# A nanobody against ubiquitin-like protein 3

The target was ubiquitin-like protein 3, a small protein of the ubiquitin fold, from a deuterostome.

Target sequence: FLCYVPFDINLRLILVSGKTKEFFFSPNDSAADIAKHVYDNWPMDWEEEQVSSPNILRLIYQGRFLHGNVTLGALKLPLGKTTVMHLVARETLPEPNSQGNHYSFSL

Starting nanobody (VHH) sequence: QLQLVESGGGLVQAGGSLRLSCTASGSASIMGWFRQGPGKEREFVAYIFVKSGYTYYADSVKGRFTISRDNAKNTLYLQMNSLKSEDTAVYYCAAVPPTESYVRWVWGKGTRVTVSS

A model of the two together, with the target as the first chain:
Amino acid sequence: FLCYVPFDINLRLILVSGKTKEFFFSPNDSAADIAKHVYDNWPMDWEEEQVSSPNILRLIYQGRFLHGNVTLGALKLPLGKTTVMHLVARETLPEPNSQGNHYSFSL
Amino acid sequence: QLQLVESGGGLVQAGGSLRLSCTASGSASIMGWFRQGPGKEREFVAYIFVKSGYTYYADSVKGRFTISRDNAKNTLYLQMNSLKSEDTAVYYCAAVPPTESYVRWVWGKGTRVTVSS
């Protein structure tokens, strides 16, 4: 007798403020997919942390910044356990006292 | 160029304590500690978000290690208590500069911690 149970990856996302929320994703979801999903379904109790675009969100897993195309399946996460990641926002403007370098168009 | 200089490593008995320091030459948005034990890959230990003061720890060190920062001295600390032999490693200070177009860690040269039984 085989019992097939749908299996999702449970992520506990933690903001820089310390606020947390759990989300469920599939192994095929990329870091970019996760950021967009969270942006589109922004928790009500995170309203003070709201960002202007999903493109400035980044995930940190065990100290590593995840490239947008990295899938959860590629991380070989422990099955049946909640995985913690930090969701952070990048600054999009240079410091006011920078040396005047122009950052637009650099990759 | 952001430069990071660690100090405070040494030989310590199991159950003992040690405090690591890291002085940064410039600004960072995130500062943290990683470590590499013998025959192991470099692993995350703890980091701090400089603006908010929020801290985060690897499960293996939670409750035993404390990360902190002195803004005036631009110095990051790692207080390590209840040390175990598995904490033996080269400890690296790491930081993310605030102006990078993509985020990456800048690394110090490391400081060696040996925990003997």

The site on the target comprised a strand face bearing I14, I60, V84, H86 and V88, together with loops carrying V16, Q62 to F65, and R90. Residues are numbered sequentially along each chain, without an antibody numbering scheme.

All structures and effects on binding described here were computed predictions, and none was measured. Each round made one or two substitutions in the current lead, the best design up to that point, and was judged against it.

## The rim at target R90

Round 1 introduced S29E at a binder serine that had no stable contact with the target. The substitution was predicted to help binding, and the variant became the current lead. E29 formed a salt bridge with target R90, the pose shifted, and the backbone of binder P97 gained a hydrogen bond to the same arginine. Glutamate probably supplied both the charge and the reach that serine lacked.

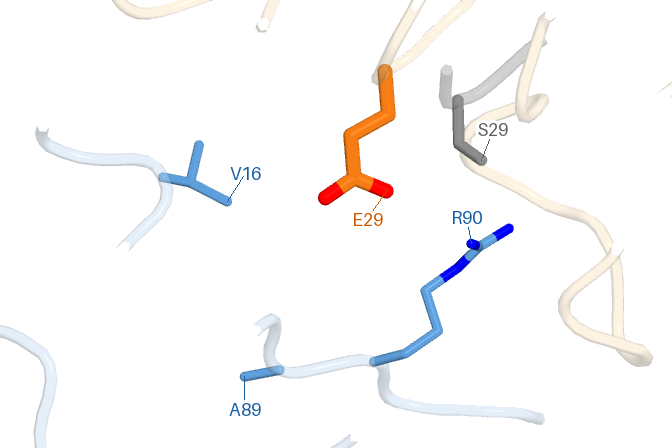
S29E near target V16, A89 and R90, with the old side chain in gray, the new one in orange and target residues in blue. Only one of the repeated predictions is pictured each time, with dashes for its possible hydrogen bonds; the discussion ignores those that don't recur across predictions.

## The strand face around target H86

Round 2 combined Y56R and S101K. Binder Y56 had rested against target V84 and H86, while S101 only grazed target T92 and L93. The variant lost much of its predicted affinity and could not be placed reliably on the target. Loss of the aromatic packing was a plausible cause, although the lysine may have contributed.

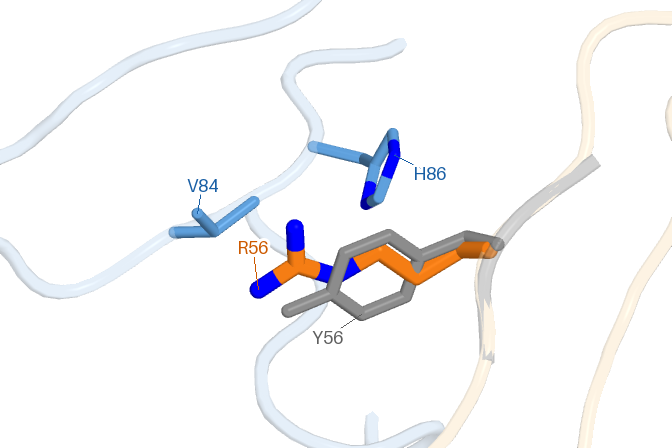
Y56R superimposed on the earlier pose, beside target V84 and H86.

Round 3 paired F49H with P98Q. Binder F49 had lain against target V16, H86 and V88, and P98 had brushed target R90. The pair was classed as strongly affinity-lowering in the prediction, with no dependable binding pose. Histidine may have been too polar for the two valines, but its effect was not separated from that of the glutamine.

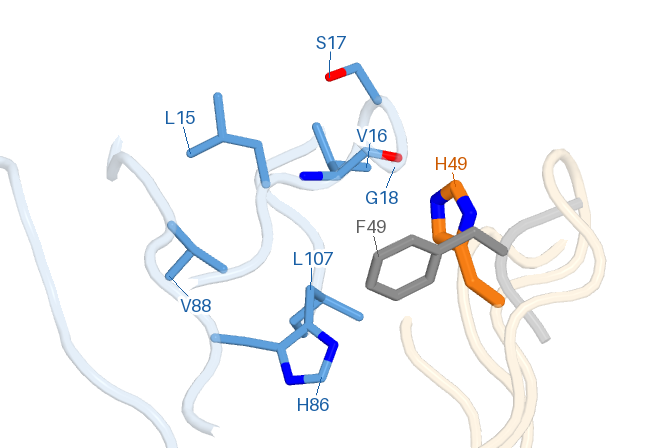
F49H among target residues including V16, H86 and V88.

Round 4 made Y56S alone, replacing the binder ring that covered target V84 and H86. Modelled binding strength was far below that of the current lead, and the complex was poorly defined. Serine retained a hydroxyl group, which suggested that the ring was the more useful part of the tyrosine.

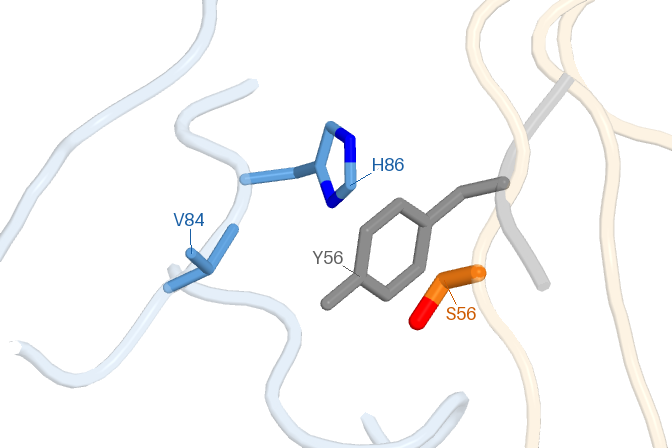
Y56S beside target V84 and H86.

## The target's G63 loop and neighbouring surface

Round 5 brought together S101P and W105Y. Binder S101 had lightly touched target T92 and L93, while W105 had hydrogen-bonded to the backbone of target G63 and leaned on F65. Together the substitutions helped predicted binding, and both were carried forward. Y105 preserved the hydrogen bond and packed against G63 itself, and P101 just reached target R90. The smaller ring may have fitted better, or proline may have stiffened the binder loop.

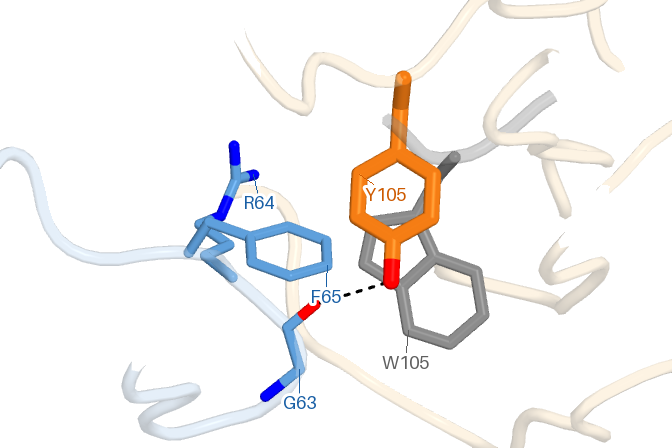
W105Y against target G63, R64 and F65.

Round 6 tested I30V with P97Y. Binder I30 had packed against target F65, and P97 had made marginal contact with target R90. Computed affinity fell sharply, and no convincing pose emerged. Either a shortened hydrophobic contact or the loss of proline's backbone restraint could have been responsible.

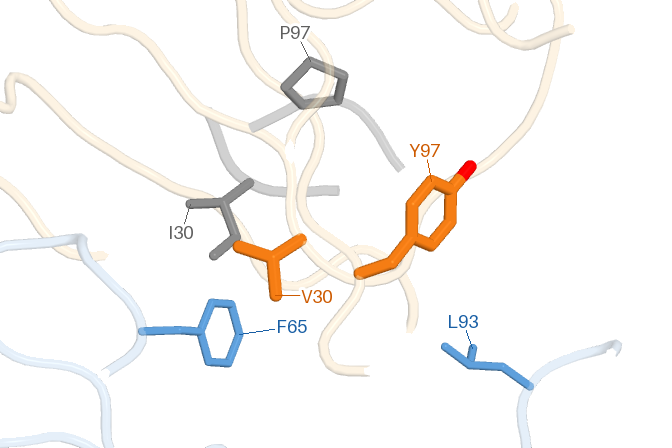
I30V and P97Y with target F65 and L93.

Round 7 combined F49R, at the binder ring lying on target V16 and V88, with P97Q, at the proline skimming target R90. The prediction marked the pair as severely affinity-lowering and left the binding geometry uncertain. A charge would be expected to suit the valines poorly, although the proline substitution again complicated the reading.

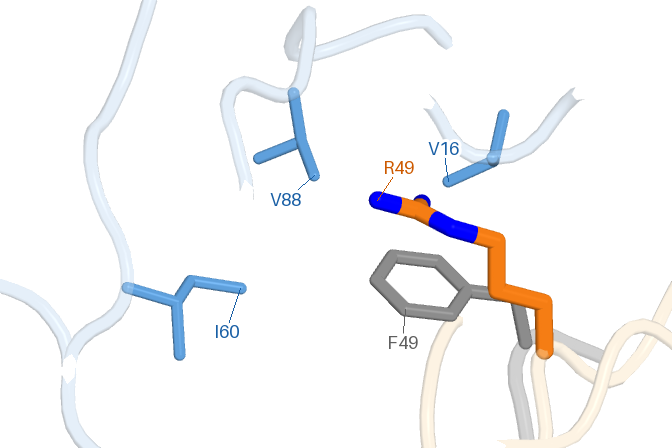
F49R laid onto the earlier pose, with target V16, I60 and V88.

Round 8 introduced P98E and V103G. Binder P98 had scarcely met target R90, whereas V103 had packed against target R58 and F65. Predicted binding was much weaker than for the current lead. With no trustworthy pose, the contacts could not explain the loss or assign it to either substitution.

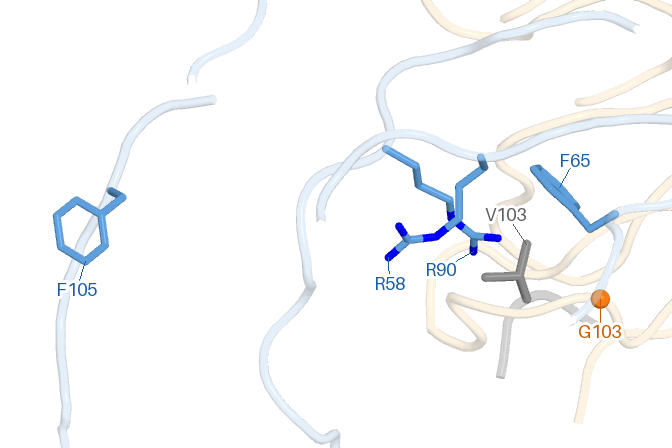
V103G near target R58, F65, R90 and F105.

Round 9 made Y105T, at the binder tyrosine that both packed against target G63 and hydrogen-bonded to its backbone. The substitution badly hurt modelled binding, and no reliable pose remained. Threonine was probably too short to reach a backbone that both tryptophan and tyrosine had engaged.

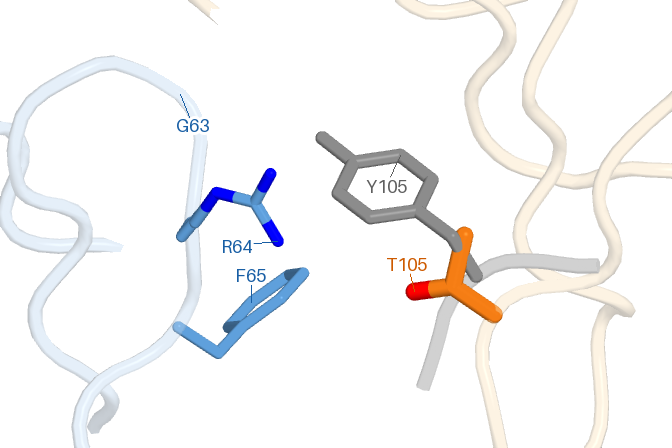
Y105T overlaid on the earlier pose, beside target G63, R64 and F65.

## The surface spanning target V16, I60 and H86

Round 10 examined F49I alone, at the binder's contact with target V16 and V88. The variant suffered a large loss of predicted affinity and had no well-defined pose. Because isoleucine is also nonpolar, hydrophobicity alone seemed insufficient, and the size or flatness of the ring probably mattered.

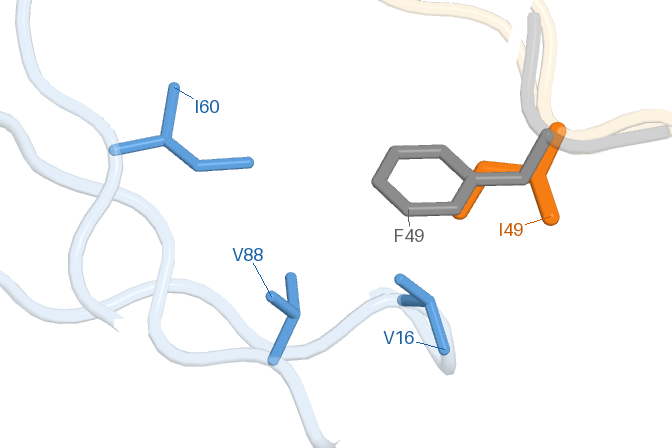
F49I placed on the earlier pose, with target V16, I60 and V88.

Round 11 paired I30Y with Y54L. Binder I30 had touched target F65, while Y54 had covered target V16, G18 and H86 and hydrogen-bonded to the histidine. The pair was computed to be strongly affinity-lowering. In a shifted pose, Y30 packed against target G63 and bonded to its backbone, while L54 retained only V16. A backbone hydrogen bond between binder R42 and target R64 disappeared, as did the packing of binder V103 against target R58. The new contacts apparently failed to offset these losses.

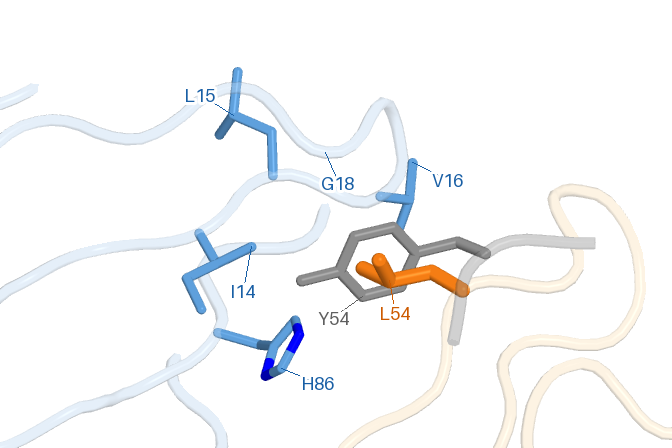
Y54L near target I14, L15, V16, G18 and H86.

Round 12 made Y47R. Binder Y47 had lain across target I60, G63 and H86, with a hydrogen bond to H86. Expected binding strength dropped far below that of the current lead, and the binder's placement became uncertain. Arginine can donate hydrogen bonds, but its flexible, charged side chain was probably a poor replacement for a ring beside I60.

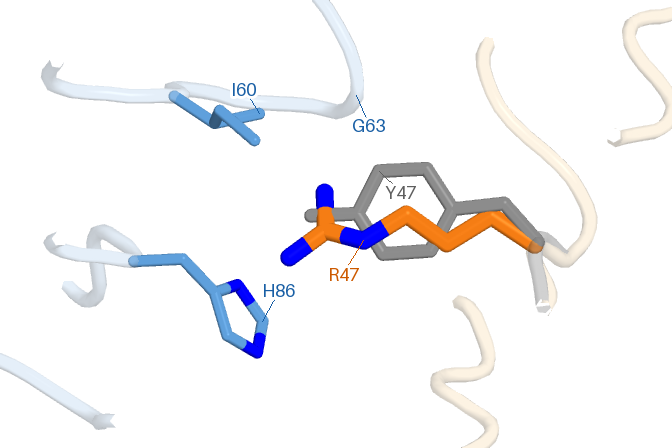
Y47R superimposed on the earlier pose, with target I60, G63 and H86.

Round 13 combined K51M and Y54H. Binder K51 had no persistent target contact, while Y54 had packed against target V16, G18 and H86 and bonded to H86. The pair greatly hurt predicted binding and yielded no credible pose. Histidine may have lacked tyrosine's reach, in keeping with round 11, although neither round isolated position 54.

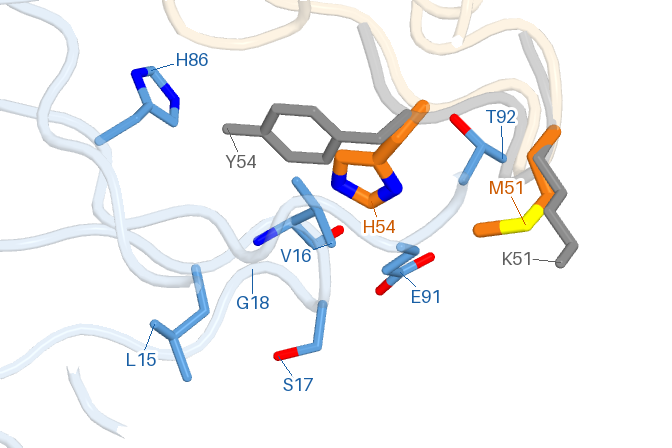
Y54H and K51M laid onto the earlier pose, with target residues including V16, G18, H86 and E91.

Round 14 tested Y56V at the binder's contact with target V84 and H86. The variant lost a great deal of computed affinity, and its pose was unresolved. Like serine, valine was presumably too small to cover the surface beneath the ring.

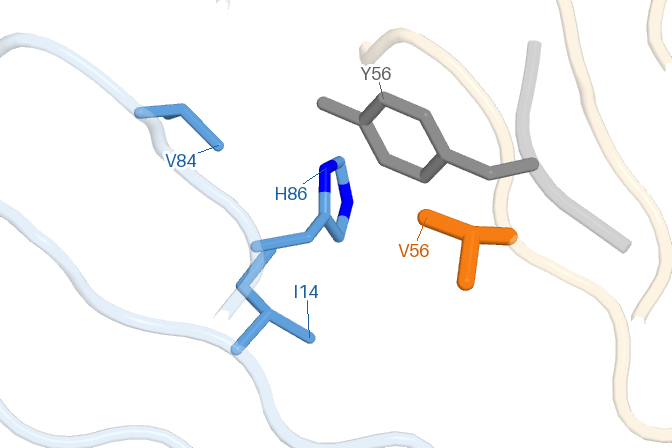
Y56V beside target I14, V84 and H86.

## The flanks at target R90 and V84

Round 15 joined E29D to Y56R, altering both the binder's salt bridge to target R90 and its packing against target V84 and H86. The prediction rated the pair as strongly affinity-lowering, without a dependable pose. Y56R had also featured in the loss in round 2, so little could be inferred about the shorter aspartate.

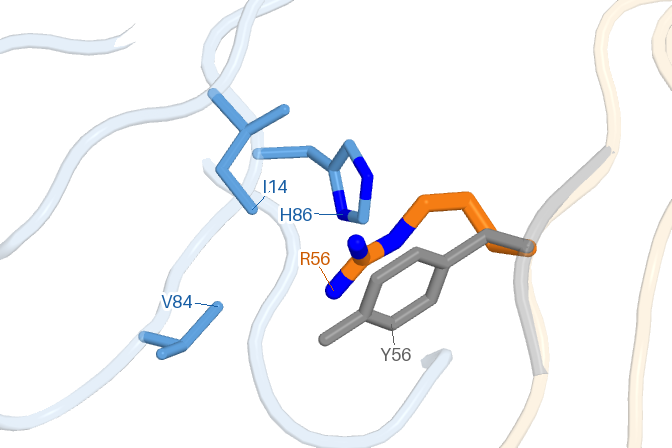
Y56R overlaid on the earlier pose, with target I14, V84 and H86.

Round 16 made E29P alone, at the binder glutamate paired with target R90. Modelled binding was weaker than for the current lead, though the drop was smaller than in the other losses. P29 made no lasting target contact, and binder V103 lost its packing against target R58. The missing salt bridge was the likely cause, consistent with round 1.

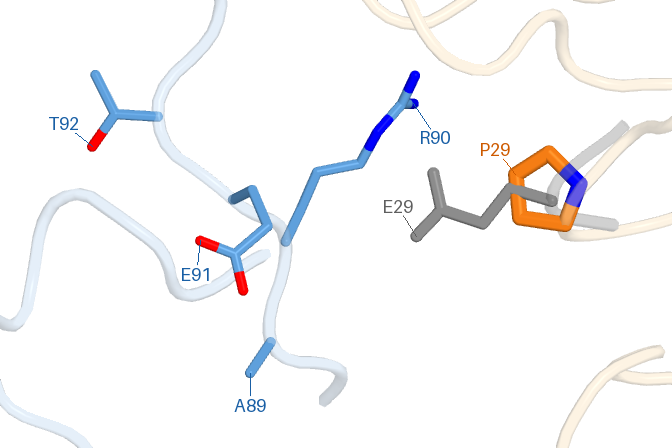
E29P near target A89, R90, E91 and T92.

Round 17 combined Y56F and V103G. Binder Y56 had rested on target V84 and H86, and V103 on target R58 and F65. The pair greatly helped predicted binding, and the variant became the current lead. F56 stayed against H86, while G103 only grazed target F65 and R90. Binder P101 gained a backbone hydrogen bond to target R90, and binder Y105 and W107 gained packing against target R64, although binder R42 lost its backbone bond to R64.

Glycine may have let the binder loop settle differently while phenylalanine preserved the ring at position 56. Neither substitution was tested alone, however, and V103G had accompanied a large predicted loss when paired with P98E.

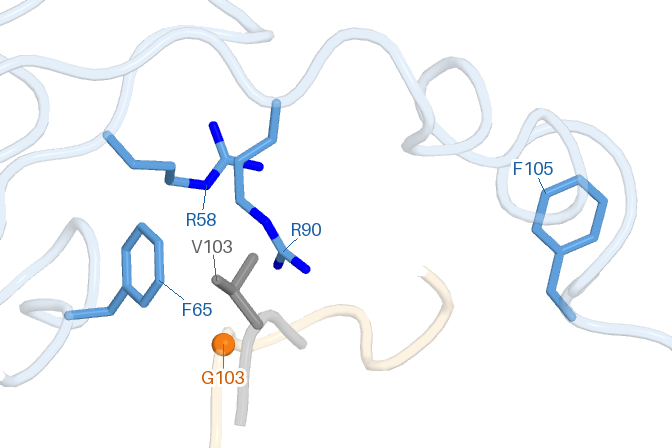
V103G with target R58, F65, R90 and F105.

## The interface as a whole

The best design was that of round 17, which carried S29E, Y56F, S101P, V103G and W105Y. It was predicted to bind far better than the starting nanobody, and its interface was modelled with confidence.

Final sequence: QLQLVESGGGLVQAGGSLRLSCTASGSAEIMGWFRQGPGKEREFVAYIFVKSGYTFYADSVKGRFTISRDNAKNTLYLQMNSLKSEDTAVYYCAAVPPTEPYGRYVWGKGTRVTVSS

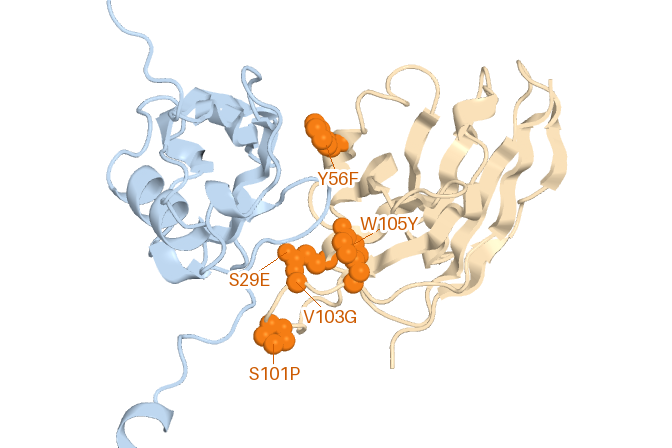
The final complex, with the target in pale blue, the binder in pale orange and side chains that differ from the start as orange spheres.

The predictions favored aromatic binder residues over the target's strand face: Y47 and Y54 hydrogen-bonding to H86, F49 against V16, I60 and V88, and phenylalanine or tyrosine at position 56 against H86. Along the target's Q62 to F65 loop, they favored an aromatic hydrogen-bond donor at binder position 105, with nonpolar packing retained from binder I30, F34, F44 and V96. Target R90 was best met by a glutamate at binder position 29 and by the backbone of binder E100 and P101.

The predictions disfavored small or aliphatic replacements for the rings at binder positions 49, 56 and 105, arginine at 47, and loss of the acid at 29. Every variant that replaced binder P97 or P98 also fared poorly, though always alongside another substitution, so keeping those prolines was the cautious choice.